Researcher: A tyrosine near the start of a helix marks this site on the target, a nucleotidyltransferase domain protein from Actinomycetes. The binder is a nanobody, numbered sequentially along its chain.

The target sequence: MSGVAGIQRMYALPHEERVLNILRAYGATRARLFGSAARNELTPTSDIDILVEFGKDSGYQAFCKSVDAAVELEQALHRPVDLALSIDPRMWQYIEPDLIELPL

The starting nanobody: DVQLVESGGGLVQAGGSLRLSCAASGFTYSFDFMYWGRQAPGKGREWVSDINWDTGKTYYASSVKGRFTISRDNAKNTLYLQMNNLKPEDTALYYCVKIVPGPKLGHEPVWGQGTQVTVSS

Predicted structure:
Amino acid sequence: MSGVAGIQRMYALPHEERVLNILRAYGATRARLFGSAARNELTPTSDIDILVEFGKDSGYQAFCKSVDAAVELEQALHRPVDLALSIDPRMWQYIEPDLIELPL
Amino acid sequence: DVQLVESGGGLVQAGGSLRLSCAASGFTYSFDFMYWGRQAPGKGREWVSDINWDTGKTYYASSVKGRFTISRDNAKNTLYLQMNNLKPEDTALYYCVKIVPGPKLGHEPVWGQGTQVTVSS
């Protein structure tokens, strides 16, 4: 299911369905993979980087959810998971080409 | 690099009004993930109000709903909190917070120093 070549680039996200279920349980409305996982360059110790939206929540609620969800994802994947709510504008040009929409 | 400066606090009688300002400077960030908080003496920090920048929807703690109004001025990069019908229990240090991209977890808070509001009975 995940990583299958189609109209988008191949990517590697270990335990993708479990990741998506956790994000859905927190009420995430959009998730985009970036970094080494999106580039299909993931190593056993690489961080997982996800740009996430909680479009039904206030900014404070989204921040609180992102912290709790990241902890749960780290426990599930046994590696660091960085949930970003936004991207530093100075870094956008390096991140945007990697973005891959996850089927949330 | 992001700095937040609150102003507009002061001493006011119960039933009065104040308008707080939070001027943001530094890197050009949207008003995303900015909120007002307060801390009364001997109490923990309390979230007060924020705004969803995509939809413009406003949110308020139940203790202030109907009395406080959050707004923004994009040209001045400033967030406002209009406080009406103030009560002694609104006495607190009021501060704004912006959640910015950070090195860990993708984000972290930036805090203003706060502006004191004191409501006399």

How do they meet?

Modeller: Every structure and binding outcome here comes from a predictive model, not from measurement. That tyrosine, target Y60, touches binder Y35 and framework W47. In the binder's CDR2, D50 hydrogen-bonds to target S58 and the backbone of G59 and Y60, while CDR3 reaches target F63 and the stretch from L83 to D88. Each step mutates the best design so far, the parent sequence, and is compared with it.

Researcher: What comes of F to Y at position 33, D to L at position 50 and I to W at position 99?

Modeller: Predicted binding is far weaker, with no reliable pose. Leucine cannot supply the hydrogen bonds of binder D50, and tryptophan may crowd target F63, though neither effect is isolated.

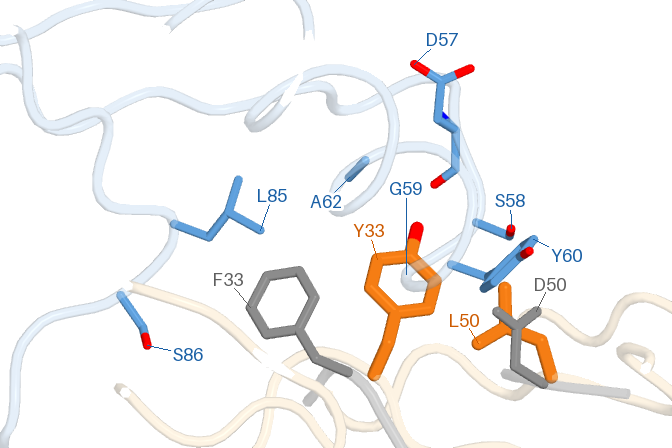
D to L at position 50 and F to Y at position 33, overlaid on the parent pose near target S58, Y60 and L85, with old side chains gray, new ones orange and target residues blue. Only one of the repeated predictions is pictured each time, with dashes for its possible hydrogen bonds; the description keeps to bonds found in a majority of the models.

Researcher: And Y to W at position 35, D to Y at position 50 and H to M at position 107?

Modeller: That ranks far lower, and its placement is uncertain. Binder D50 and H107 hydrogen-bond to target S58 and S66 respectively, and a bulky ring and a nonpolar chain are probably poor substitutes.

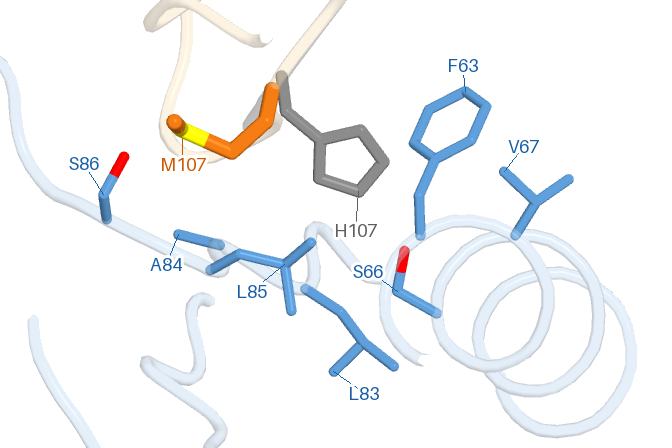
H to M at position 107, overlaid on the parent pose beside target F63, S66 and L85.

Researcher: What about P to Y at position 101, L to F at position 105 and G to R at position 106?

Modeller: Predicted binding is far stronger, and this becomes the parent sequence. In CDR3, Y101 keeps proline's contacts with target I87 and D88, adds P89 and hydrogen-bonds to S86. Where leucine and glycine only graze the target, binder F105 rests against its hydrophobic F34 and I95, and R106 forms salt bridges with its E74 and D82. Any of these may contribute. Binder F33 also shifts from target L85 to Y60.

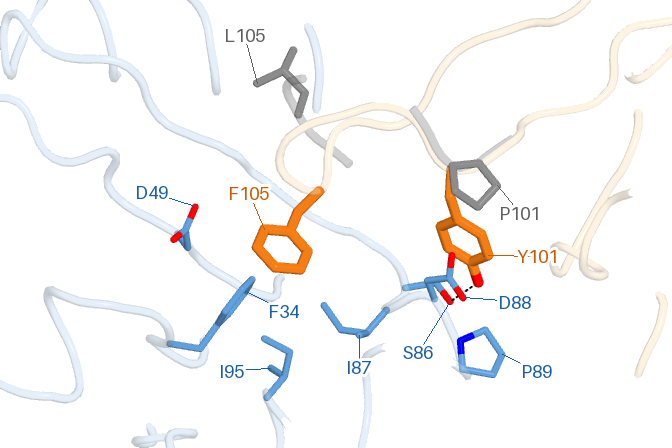
L to F at position 105 and P to Y at position 101 near target F34, I95 and S86, with the old binder overlaid on the new pose.

Researcher: How do F to Y at position 33, Y to M at position 35 and H to L at position 107 fare?

Modeller: The calculation strongly disfavors them. In CDR1, position 33 loses target Y60, and position 35 meets it without an aromatic ring. Binder L107 still touches target F63 but lacks histidine's hydrogen bond to the L85 backbone.

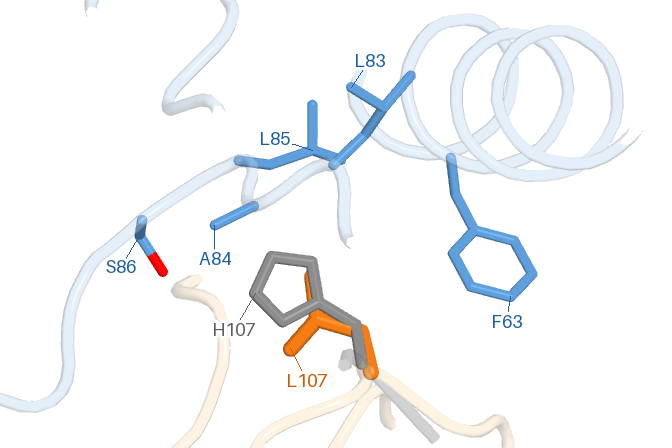
H to L at position 107, beside target F63 and L85.

Researcher: Next, D to A at position 50, Y to T at position 59 and R to I at position 106?

Modeller: This variant is predicted to bind far more weakly and has no dependable pose. Alanine cannot hydrogen-bond to target S58, nor can isoleucine pair with target E74 and D82, so lost polar contacts are a plausible cause.

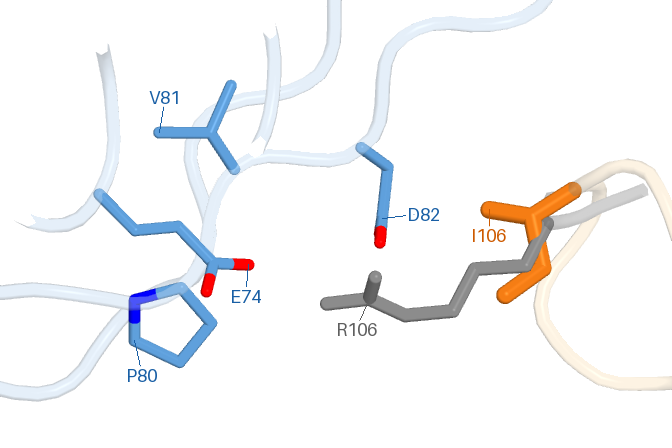
R to I at position 106, overlaid on the parent pose near target E74 and D82.

Researcher: What of D to G at position 50, Y to Q at position 59 and K to N at position 104?

Modeller: It ranks far lower, with the complex unresolved. The mutations remove the CDR2 side chains that meet target S58, along with the charge that pairs binder K104 with target D47.

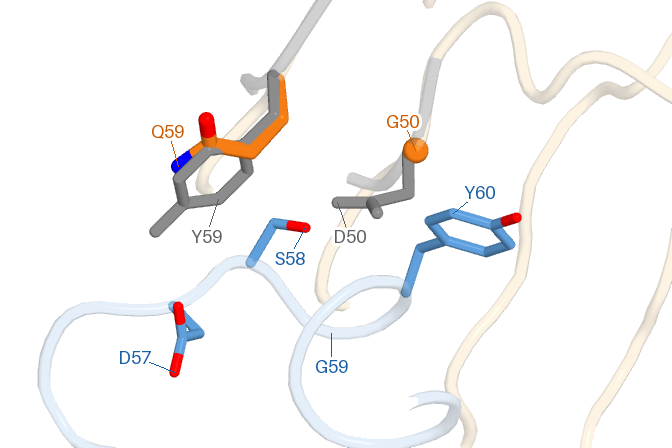
D to G at position 50 and Y to Q at position 59, overlaid on the parent pose along target D57 to Y60.

Researcher: And K to G at position 104 with H to Q at position 107?

Modeller: The calculation favors this pair, which carries forward. Glycine gives up the salt bridge to target D47. Glutamine keeps the hydrogen bond to the target's L85 backbone and adds bonds to its S66 and L83 backbone. Those bonds may help, as may glycine's conformational freedom.

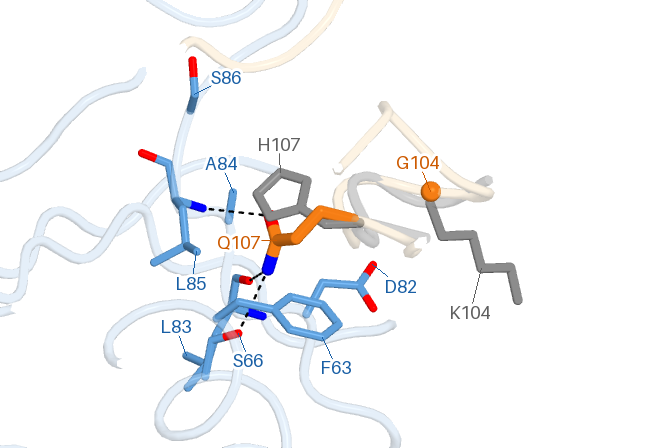
H to Q at position 107 and K to G at position 104, near target S66, D82 and L85.

Researcher: What follows from F to G at position 31, G to K at position 104 and Q to H at position 107?

Modeller: Predicted binding is weaker. The salt bridge to target D47 returns, but glutamine's hydrogen bonds go, and CDR1 loses the ring lying against target L85 and S86. The restored charge pair apparently cannot compensate.

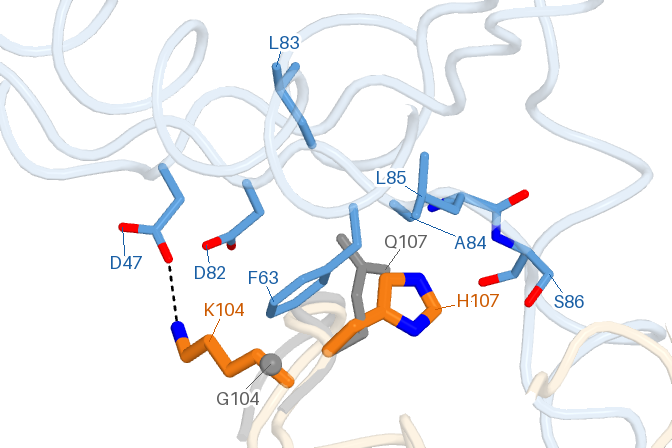
Q to H at position 107 and G to K at position 104, near target D47, F63 and L85.

Researcher: How about D to Q at position 50 and I to L at position 99?

Modeller: That step ranks far lower and yields no trustworthy pose. Glutamine is longer than aspartate and uncharged, so it may fit poorly beside target S58. Leucine also changes the shape presented to target F63.

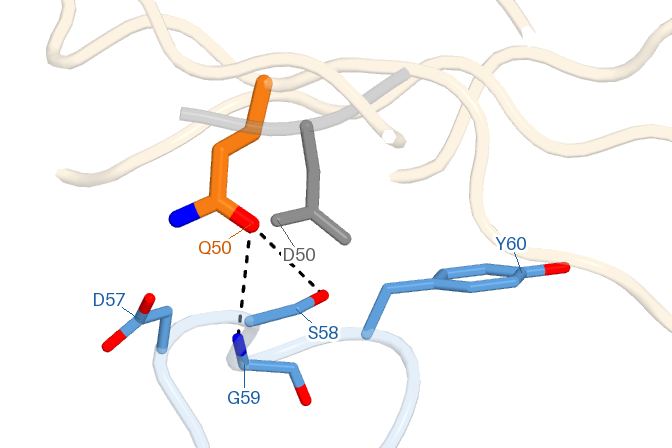
D to Q at position 50, beside target D57 to Y60.

Researcher: Then Y to F at position 29, F to L at position 31 and Q to H at position 107?

Modeller: This design is predicted to bind more tightly and becomes the parent sequence. In CDR1, F29 keeps target P89 and R90, while L31 keeps target L85 but loses S86. Histidine gains target A84 but drops the hydrogen bonds to S66 and the L83 backbone. These contacts do not readily explain the gain.

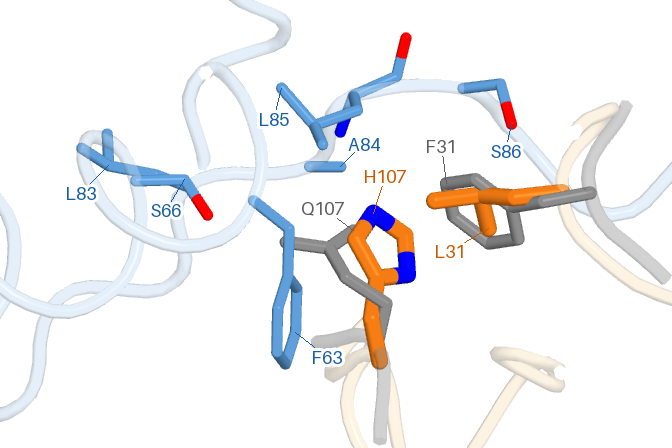
Q to H at position 107 and F to L at position 31, near target F63, S66 and L85.

Researcher: What happens with Y to F at position 59, Y to W at position 101 and R to Y at position 106?

Modeller: Predicted binding is much weaker. Binder F59 preserves its contacts, and W101 still covers the target loop, now bonding to the S86 backbone. Binder Y106 only brushes target D82, making the lost salt bridge a reasonable suspect.

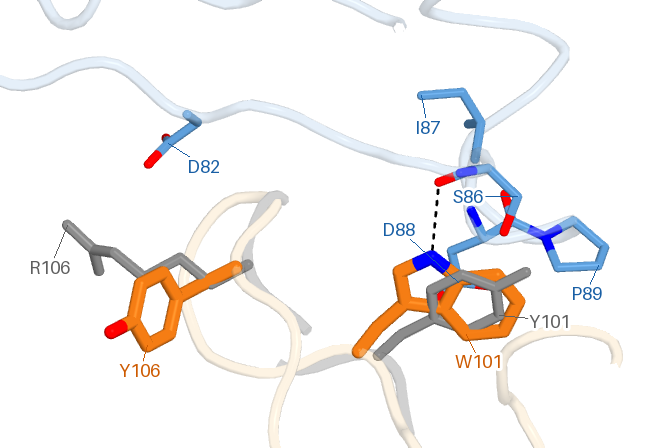
Y to W at position 101 and R to Y at position 106, near target D82 and S86 to P89.

Researcher: And F to N at position 33 with Y to F at position 101?

Modeller: They are heavily disfavored by the calculation, which leaves the pose in doubt. The binder loses both a ring against target G59 and Y60 and the hydroxyl that can bond to target S86. Either could matter.

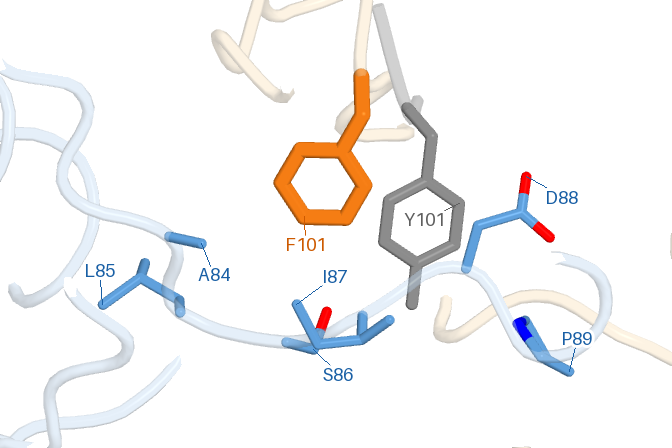
Y to F at position 101, beside target A84 to P89.

Researcher: What about F to E at position 33 and Y to E at position 35?

Modeller: The variant ranks far lower, without a credible pose. Carboxylates replace the rings around target Y60, and burying those charges would probably be costly.

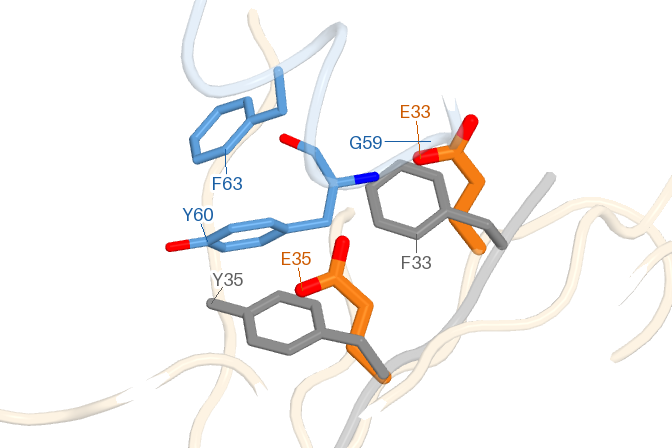
F to E at position 33 and Y to E at position 35, overlaid on the parent pose near target G59, Y60 and F63.

Researcher: How do Y to N at position 101 and F to L at position 105 compare?

Modeller: That design is predicted to bind much more weakly. Asparagine hardly reaches the target loop that tyrosine covers, and leucine retains target F34 but loses D49 and I95. Both side chains seem too small.

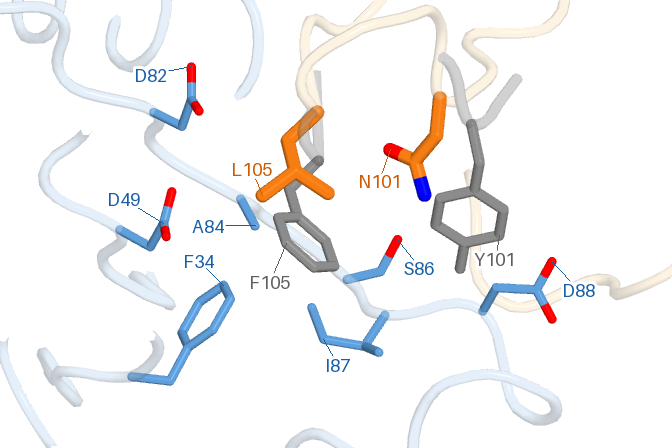
F to L at position 105 and Y to N at position 101, near target F34, D49 and S86.

Researcher: Next, F to H at position 29 and D to Q at position 50?

Modeller: Predicted binding is far weaker, and no pose is convincing. Histidine offers target P89 and R90 a more polar ring. Glutamine again displaces binder D50, whose charge probably suits the backbone amides at the start of the target helix.

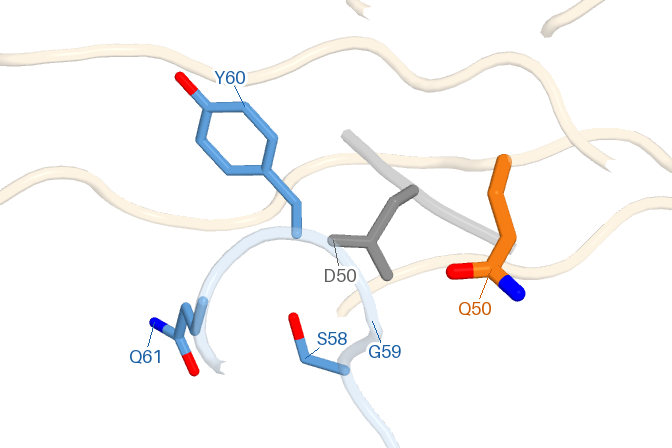
D to Q at position 50, beside target S58 to Q61.

Researcher: What of Y to H at position 101, G to R at position 104 and H to N at position 107?

Modeller: It ranks far lower. Arginine pairs with target D47, and asparagine adds hydrogen bonds to target S66 and the L83 backbone. However, position 101 lets go of target I87 to P89, and CDR1 loses contacts with target Y60 and R90. The new polar contacts seem not to repay the lost packing.

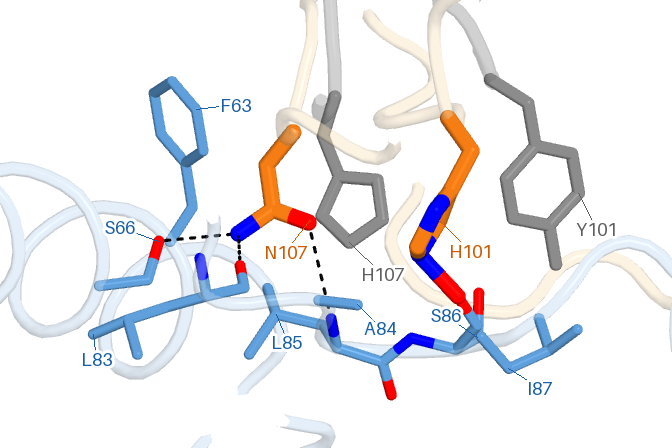
H to N at position 107 and Y to H at position 101, near target S66 and L83 to I87.

Researcher: And F to P at position 29, F to M at position 33 and R to N at position 106?

Modeller: The calculation strongly disfavors this step. Proline loses target P89 and R90, methionine keeps target G59 but not Y60, and asparagine cannot form a salt bridge with target D82. Each loss may contribute.

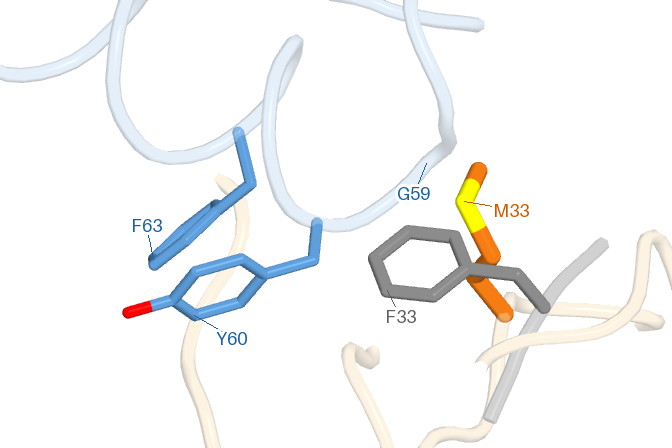
F to M at position 33, near target G59, Y60 and F63.

Researcher: What comes of F to M at position 33, Y to P at position 59 and Y to W at position 101?

Modeller: Predicted binding is much weaker. Methionine trades target G59 and Y60 for L85, and proline gives up target D57 and S58. Tryptophan still covers the target loop and bonds to S86, so the other mutations look more suspect, although it is never tried alone.

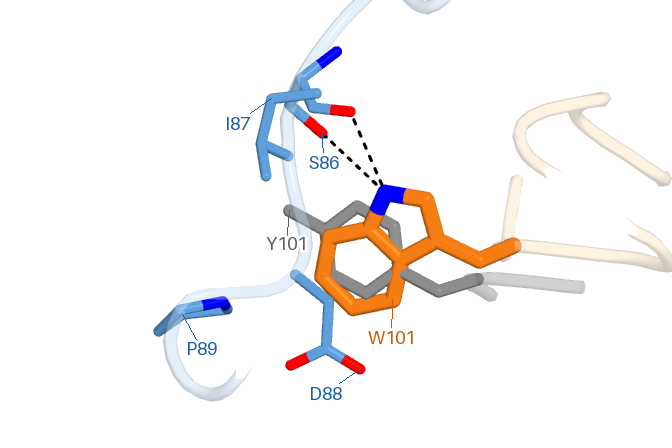
Y to W at position 101, beside target S86 to P89.

Researcher: Which design ranks highest overall?

Modeller: The current parent sequence, which ranks far higher than the start. It carries Y to F at position 29, F to L at position 31, P to Y at position 101, K to G at position 104, L to F at position 105 and G to R at position 106.

Its sequence: DVQLVESGGGLVQAGGSLRLSCAASGFTFSLDFMYWGRQAPGKGREWVSDINWDTGKTYYASSVKGRFTISRDNAKNTLYLQMNNLKPEDTALYYCVKIVYGPGFRHEPVWGQGTQVTVSS

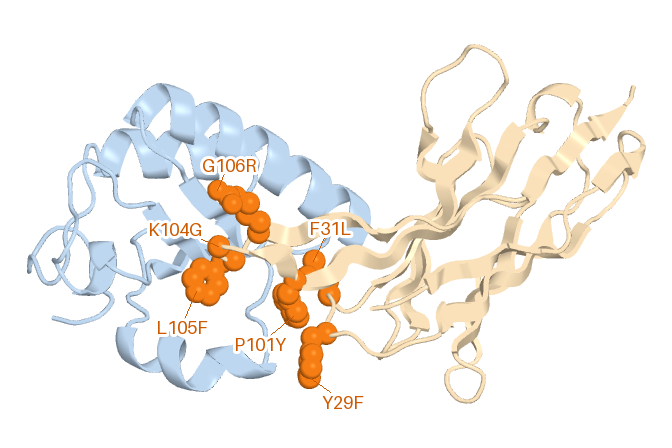
The whole final complex, with the target pale blue, the binder pale orange and side chains that differ from the start as orange spheres.

Researcher: So what does this target want from a binder?

Modeller: The mutations come in groups, so individual roles are inferred. Around target S58 to Y60, the predictions favor binder D50 for hydrogen bonding, surrounded by aromatic F33, Y35 and Y59. In CDR3 they favor tyrosine at 101 along target S86 to P89, phenylalanine at 105 against target F34 and I95, and arginine at 106 opposite target D82. Binder F29, L31 and I99 add hydrophobic contact. Position 107 accommodates histidine or glutamine, both able to touch target F63 while bonding to the target backbone.

The calculation disfavors every combination that replaces binder D50, puts smaller or more polar residues around target Y60, or removes binder Y101, F105 or R106. A salt bridge to target D47 appears dispensable, and the predictions do not favor gaining polar contacts at the expense of aromatic packing.